The target was the LexA repressor from Microbulbifer.

Target sequence: MKLSPLYGHGVACGFPSPADDHKEAALSLDEHLISKPAATFMARANGDSMMGLGIFDKDLLIVDRSLTPAHGDVVVVALDGQLTCKVLDQQQGRLLSANDDYAPIPIWEGQELIVEGVVKASVRYHRPR

Starting minibinder: SNNEVEIVQELNFESEEQKKLFEKIQKKLEKIVKEKGRKLSIKEKKKLMEKVFDEEIKKVKNKEVVAWFKEYELHVLMLRLRFMIKAQQ

The two are predicted to dock like this:
């Protein structure tokens, strides 16, 4: 596990700022993002159905199986034998994309649907790996 | 298909025995799914994986390997296995 400094104030884009005046205790990304490692998995988003929530093609998703899904959560679901990422609408019993080009998906009794976990965070890479 | 999510977490086996057991279970599941000759539902895949996993873990004499599979990352392992066998259908 590698620890990274947490800066105590924001970093301005476009102009240098005085950084490091408020160096806090080191932050492990595992500890920051993953409260229950045994229940957490990582997945890659494909496509554009979640762009409205800032989740783009090839982004990394941090998915926590220990969280009870709630209305409005971003979830990874197994639907018809495939994993996909959607917004859970418990009030109307449906799955929503964060993209107007995609219709809501109704949830039926007897449908093969498993919520595999709640997406806690996403990571976008600005350099190729 | 479009807008699928792929599991990308690597399995960090602590020993060669753990890795070999996982690969054995995976190969056995892939063979059984191929022999069915039809697409299995998510529920059917889950039950099949649980059965094969239980059968193979009972054969393992090394208790540290058994404990690792049962307690440390079982949910992630089972999820990964369930979707890895999809390419057989």
């Amino acid at each position: 596990m590698k620890l990274s400094p947490l800066y105590g104030h924001g970093v301005a884009c476009g102009f240098p700022s005085p950084a490091d005046d408020h160096k806090e205790a080191a932050l492990s990304l595992d500890e920051h993002l993953i409260s229950k490692p045994a229940a957490t998995f990582m997945a890659r988003a494909n496509g554009d159905s979640m762009m409205g929530l800032g989740i783009f093609d090839k982004d990394l998703l941090i998915v926590d199986r220990s969280l009870t899904p709630a209305h409005g959560d971003v979830v990874v679901v197994a639907l018809d034998g495939q994993l996909t990422c959607k917004v859970l609408d418990q009030q109307q019993g449906r799955l929503l994309s964060a993209n107007d080009d995609y219709a809501p998906i109704p949830i039926w009794e007897g449908q093969e649907l498993i919520v595999e976990g709640v997406v806690k965070a996403s990571v976008r890479y600005h350099r190729p790996r | 298909s479009n807008n699928e999510v792929e599991i990308v977490q690597e399995l960090n086996f602590e020993s060669e025995e753990q890795k070999k057991l996982f690969e054995k279970i995976q190969k056995k599941l892939e063979k059984i799914v191929k022999e069915k000759g039809r697409k299995l539902s998510i529920k059917e895949k889950k039950k099949l994986m649980e059965k094969v996993f239980d059968e193979e873990i009972k054969k393992v004499k090394n208790k540290e390997v058994v404990a690792w599979f049962k307690e440390y990352e079982l949910h992630v392992l089972m999820l990964r296995l369930r979707f890895m066998i999809k390419a057989q259908q």

All structures and binding effects here were model predictions, and experiments might show otherwise.

The first candidate had aspartate in place of Asn3, a binder loop residue that lay against target Gly47, Ser49 and Tyr102 and hydrogen-bonded to Asp48, Ser49, Thr84 and Tyr102. It was predicted to bind about as strongly as the start, which remained the parent sequence. The aspartate kept most of those bonds but lost target Tyr102 and came near the like charge of Asp48.

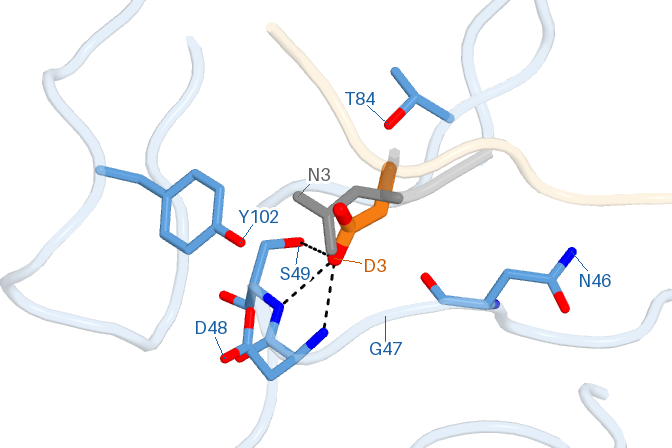
Aspartate in place of Asn3 near target Asp48, Ser49 and Tyr102, with the old side chain gray, the new one orange and target residues blue. Throughout, dashed lines are the polar contacts of just the one model drawn; a bond that most other predictions lack is treated as absent in the text.

Next came asparagine in place of Glu4, on the binder's strand, where glutamate paired with the backbone of target Asn46 and hydrogen-bonded to Gln82. This candidate tied with the parent sequence on predicted affinity and was set aside. Its pose was too uncertain to interpret.

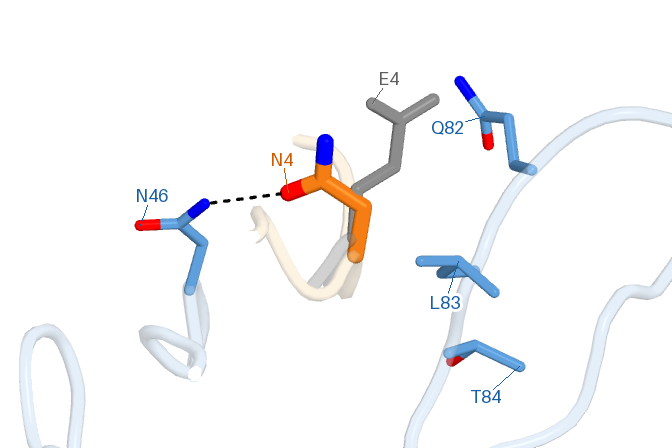
Asparagine in place of Glu4, beside target Asn46 and Gln82.

Two changes in the third helix followed: leucine in place of Arg80, which had no steady partner, and asparagine in place of Arg82, which formed a salt bridge with target Glu116. The modelled complex was more stable, and this became the parent sequence. Leu80 made no lasting contact and Asn82 only grazed target Leu83, but the binder shifted, and its Lys46 took over the bridge to Glu116. The new seating may explain the gain, though neither change could be credited alone.

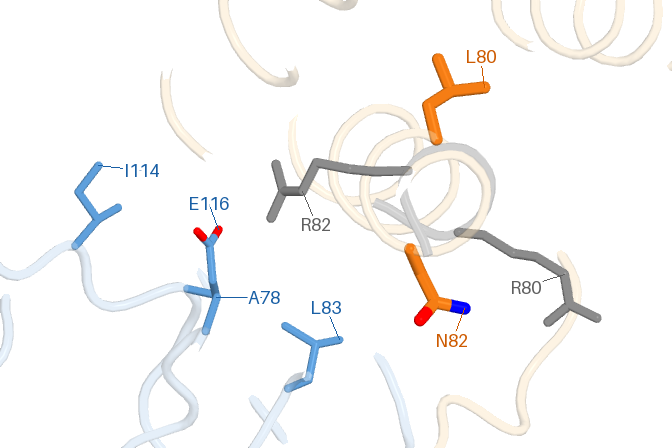
Leucine in place of Arg80 and asparagine in place of Arg82, with target Leu83 and Glu116.

Farther along that helix, glutamate was tried in place of Ile85, which rested on target Leu83. The binder was predicted to be no more or less sticky, and the change was dropped. Glutamate merely brushed target Gly81 and Gln82, suggesting that the hydrophobic contact it replaced was dispensable.

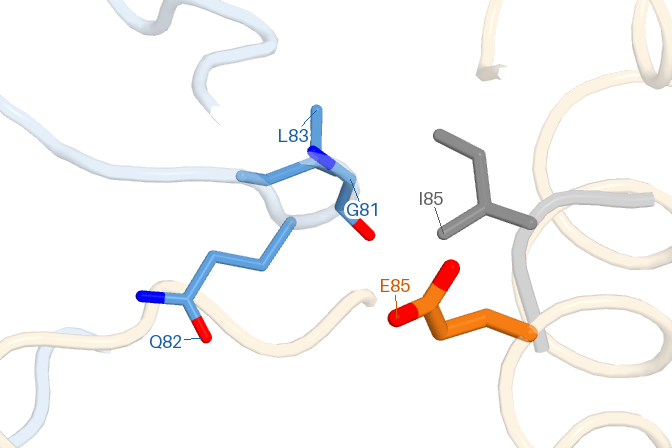
Glutamate in place of Ile85, near target Gly81, Gln82 and Leu83.

Another candidate combined arginine in place of Ile42, which touched target Ala78 from the second helix, with asparagine in place of Leu81, which just reached target Glu116 from the third. Its computed grip was far weaker, and it was discarded. No reliable pose emerged. A long, charged side chain may have fitted poorly against the alanine, but losing the leucine could also have mattered.

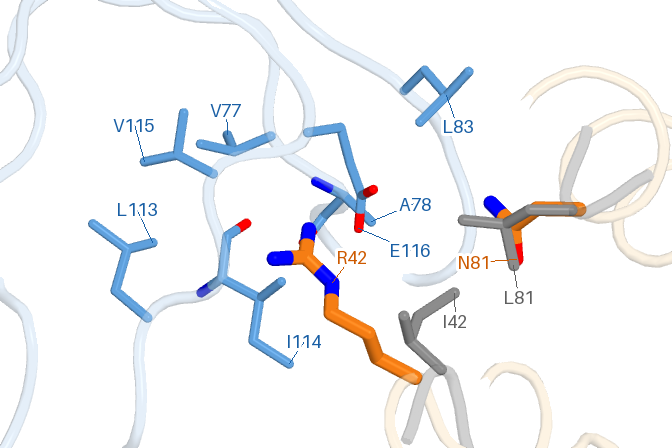
Arginine in place of Ile42 and asparagine in place of Leu81, laid onto the earlier pose near target Ala78, Ile114 and Glu116.

Aspartate in place of Asn3 then returned, together with phenylalanine in place of Met78. The asparagine contacted target Ser49, Thr84 and Tyr102, while the third-helix methionine nestled among target Phe41, Arg65, Leu83 and Glu116. Predicted affinity was lower, so the parent sequence stayed. Asp3 gained a salt bridge to target Lys86 and Phe78 kept the methionine's neighbours, but binder Ile7, Ile42 and Lys46 lost their respective contacts with target Phe41, Ala78 and Glu116. The rigid ring may have disturbed the surrounding fit.

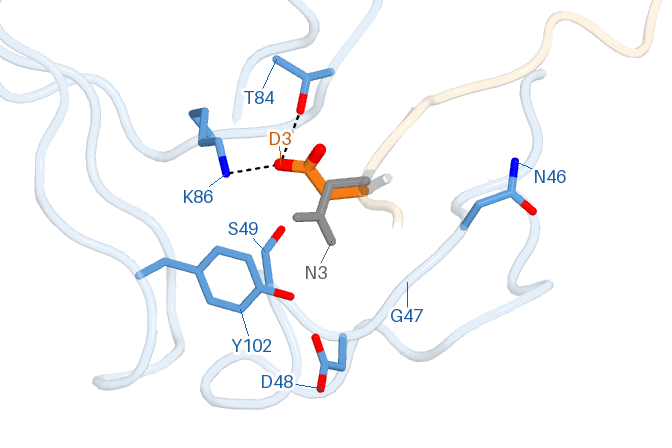
Aspartate in place of Asn3, with target Ser49, Thr84 and Lys86.

On the strand, tyrosine went in place of Val5, which paired with the backbone of target Leu83 and tucked against Leu61, Leu83, Thr84 and Cys85. The candidate was expected to bind less strongly and was rejected. It could not be placed with confidence, but a site that suited valine plausibly lacked room for a phenol ring.

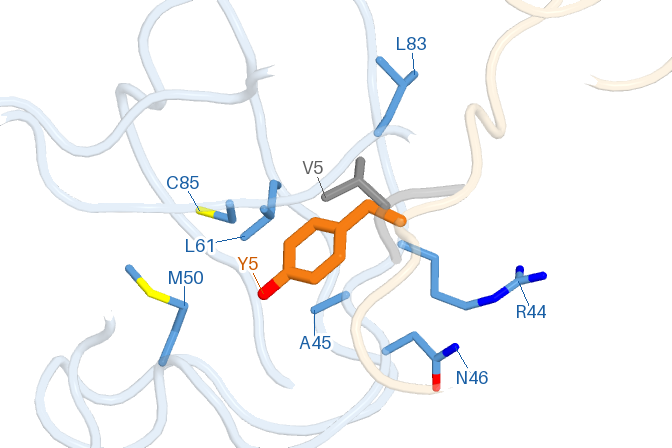
Tyrosine in place of Val5, among target Leu61, Leu83 and Cys85.

Aspartate in place of Asn3 was next tried alone on the current parent sequence, where the asparagine met target Ser49, Thr84 and Tyr102. It won on predicted affinity and was carried forward. The aspartate hydrogen-bonded to target Ser49 and Thr84 and bridged to Lys86. That bridge had been absent in the first candidate, so the shifted pose probably made the charge useful. The result also implicated binder Phe78 in the earlier paired loss.

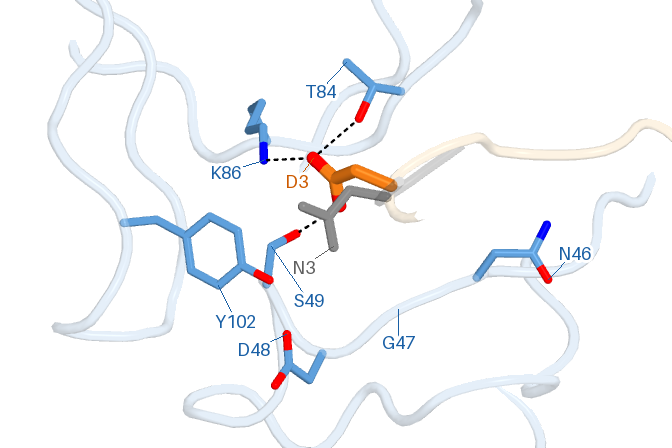
Aspartate in place of Asn3, beside target Ser49, Thr84 and Lys86.

The following candidate carried aspartate in place of Glu4, the strand partner of target Asn46, and phenylalanine in place of Met78, which lay against target Phe41, Arg65, Leu83 and Glu116. The computed complex was far less stable, and neither change was kept. Both new residues retained those partners, yet binder Ile7 again lost target Phe41, and binder Ile42 lost Ala78. The repetition cast suspicion on the ring, although aspartate, a poor strand former, may have added to the cost.

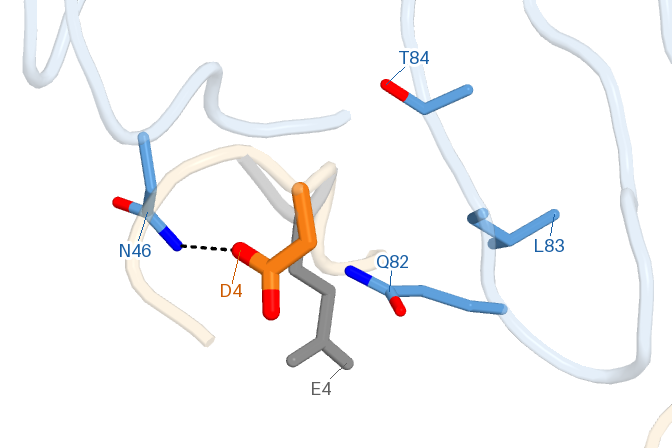
Aspartate in place of Glu4, near target Asn46 and Gln82.

Serine in place of Glu4, again opposite target Asn46, left the binder's predicted stickiness about the same and was not retained. The backbone pairing survived, and serine made a further hydrogen bond to Asn46. Simply removing the negative charge seemed to offer little.

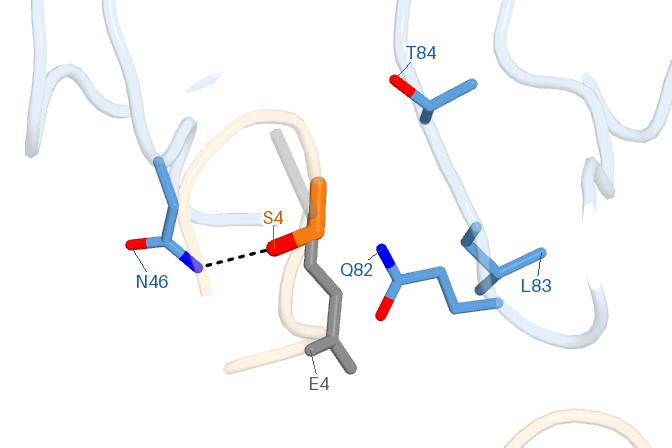
Serine in place of Glu4, with target Asn46 and Gln82.

Glutamine in place of Asn12 lengthened a binder loop residue that had no consistent target contact. The modelled grip was just as firm, and the parent sequence stood. Glutamine found no partner either, as one might expect of a conservative change away from the interface.

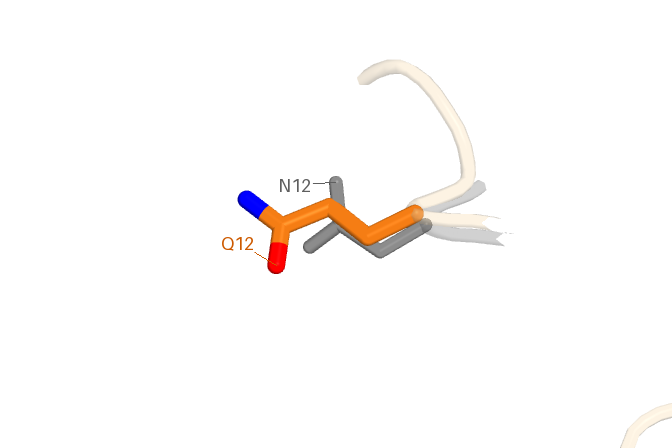
Glutamine in place of Asn12, with no target residue close enough to draw.

In the third helix, aspartate in place of Met78 came with tyrosine in place of Asn82. The methionine covered target Phe41, Arg65, Leu83 and Glu116, whereas the asparagine only skimmed Leu83. Predicted affinity was far lower, and the pair was rejected. There was no trustworthy pose. A carboxylate beside hydrophobic residues and target Glu116 would probably be costly, but the tyrosine's share could not be separated.

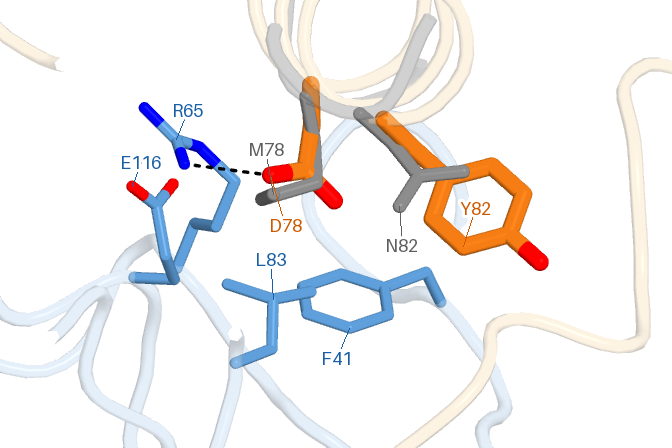
Aspartate in place of Met78 and tyrosine in place of Asn82, with target Phe41, Arg65, Leu83 and Glu116.

Methionine was then put in place of Glu4, whose backbone hydrogen-bonded to target Asn46. This candidate was predicted to bind far more strongly and became the parent sequence. Methionine made the same backbone bonds, while binder Val5 gained target Val76, binder Lys39 reached target Asp80 and Gly81, and a few other contacts lapsed. These differences did not readily explain so large a gain. Perhaps a nonpolar side chain comfortable in a strand steadied the pairing in a way that serine and asparagine had not.

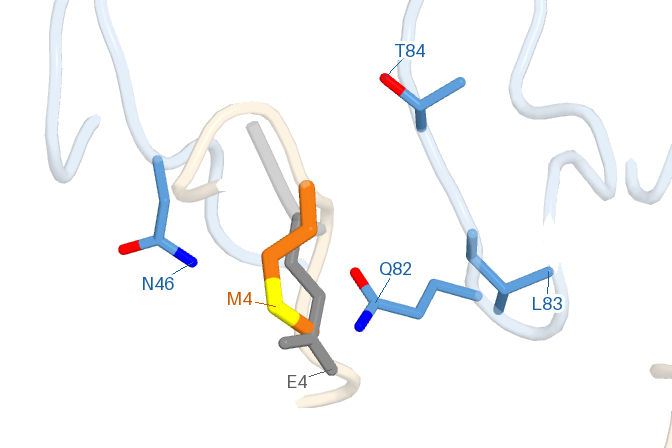
Methionine in place of Glu4, near target Asn46, Gln82 and Thr84.

Phenylalanine in place of Met4 followed at the same position facing target Asn46. It drew level on computed affinity, so methionine stayed. The backbone pairing held and the ring leaned on Asn46, consistent with a general preference for a sizeable nonpolar residue here.

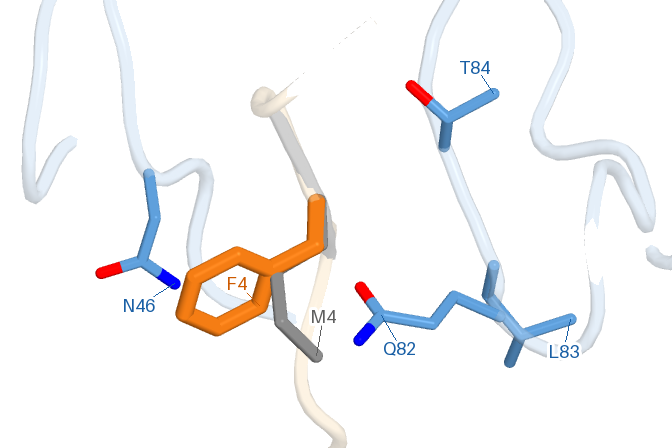
Phenylalanine in place of Met4, beside target Asn46 and Gln82.

In the loop after the strand, tyrosine went in place of Gln9, which hydrogen-bonded to the backbone of target Met42. The predicted complex was about equally stable, and the change was left behind. Tyrosine settled against target Phe41 and Met42, but binder Val8 lost its backbone pairing with Met42, so gain and loss may have cancelled.

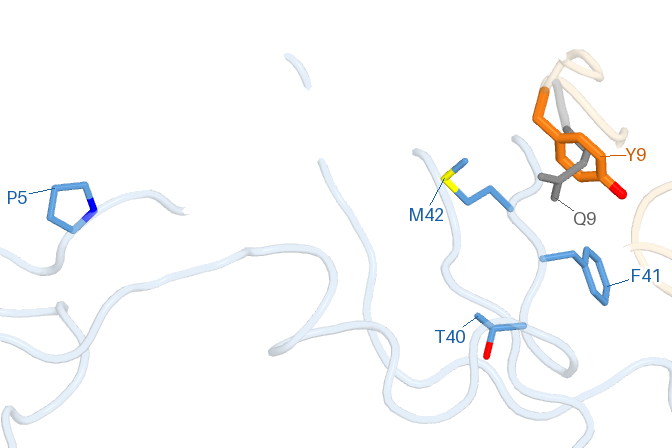
Tyrosine in place of Gln9, with target Phe41 and Met42.

Glutamate in place of Lys46 reversed a second-helix charge that bridged to target Glu116 while lying near target Arg65. The binder was predicted to be far less sticky, and lysine was retained. The glutamate touched target Ile114 but faced the like charge of Glu116. Turning an attraction into a repulsion was the likeliest cause.

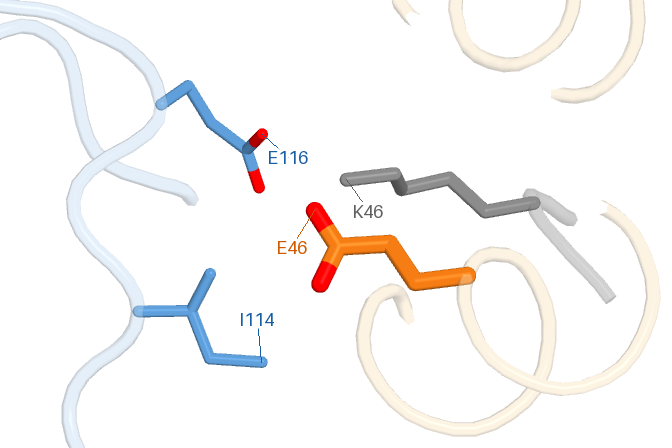
Glutamate in place of Lys46, near target Ile114 and Glu116.

Asparagine was tried in place of His75, a third-helix residue that lay on target Phe41 and hydrogen-bonded to the backbones of Pro37 and Thr40. The modelled grip was less firm, so histidine stayed. Only the bond to target Thr40 remained, suggesting that the smaller amide could not match the ring's combination of reach and packing.

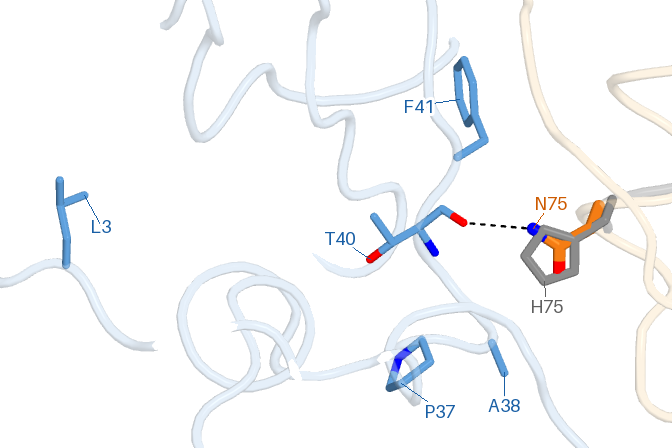
Asparagine in place of His75, with target Pro37, Thr40 and Phe41.

A turn earlier in that helix, isoleucine went in place of Tyr72, which touched target Leu3. Predicted affinity was similar, and the change was not adopted. Isoleucine held no steady contact, so the tyrosine's contribution was probably small, or was offset by new contacts elsewhere with target Gly81 and Gln82.

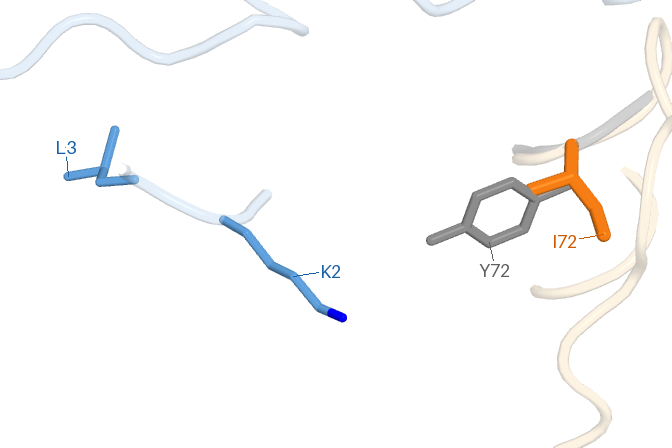
Isoleucine in place of Tyr72, near target Lys2 and Leu3.

Aspartate in place of Glu71 shortened the neighbouring helix residue, which had no regular partner on the target. The candidate was expected to bind just as strongly, and the parent sequence was kept. Aspartate likewise engaged nothing, which probably explained the indifference.

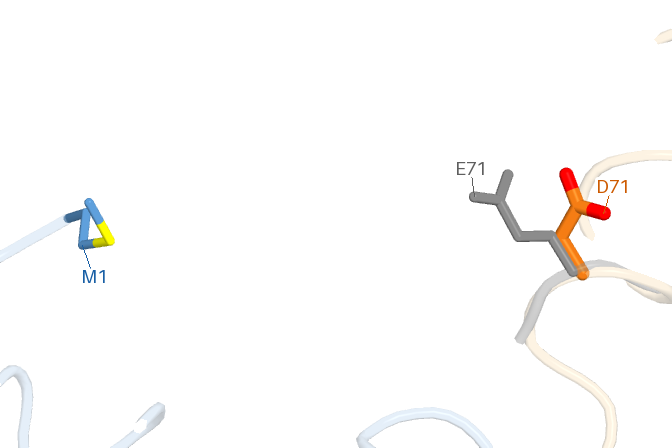
Aspartate in place of Glu71, with target Met1.

The best design overall carried aspartate in place of Asn3, methionine in place of Glu4, leucine in place of Arg80 and asparagine in place of Arg82. It was predicted to bind far more strongly than the start, with a confidently modelled interface.

Final sequence: SNDMVEIVQELNFESEEQKKLFEKIQKKLEKIVKEKGRKLSIKEKKKLMEKVFDEEIKKVKNKEVVAWFKEYELHVLMLLLNFMIKAQQ

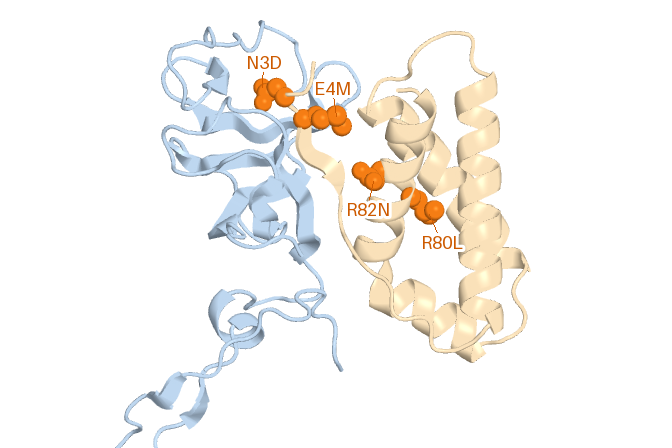
The whole final complex, with the target pale blue, the binder pale orange and the side chains that differ from the start as orange spheres.

Against this target, the predictions favored a binder strand and flanking loops that paired backbone to backbone with target Met42, Arg44, Asn46, Gly47 and Leu83. Along that segment they preferred aspartate at position 3, provided it could reach target Lys86, and a sizeable nonpolar residue, methionine or phenylalanine, at position 4. Compact Val5 lay against target Val76, Leu83 and Cys85, while binder Ile7 covered target Phe41 and Leu83.

From the helices, the predictions favored a positive charge at binder position 46 facing target Glu116, histidine at 75 to combine hydrogen bonds with packing, and flexible methionine at 78 over target Phe41. Hydrophobic Ile42 and the Leu80 and Asn82 pair also appeared helpful, though that evidence came from combined changes. Changes at binder positions 9, 12, 71, 72 and 85 made little difference. The predictions argued against tyrosine at 5, a negative charge at 46 and asparagine at 75, against phenylalanine at 78, and, less certainly, against aspartate at 78 or arginine at 42.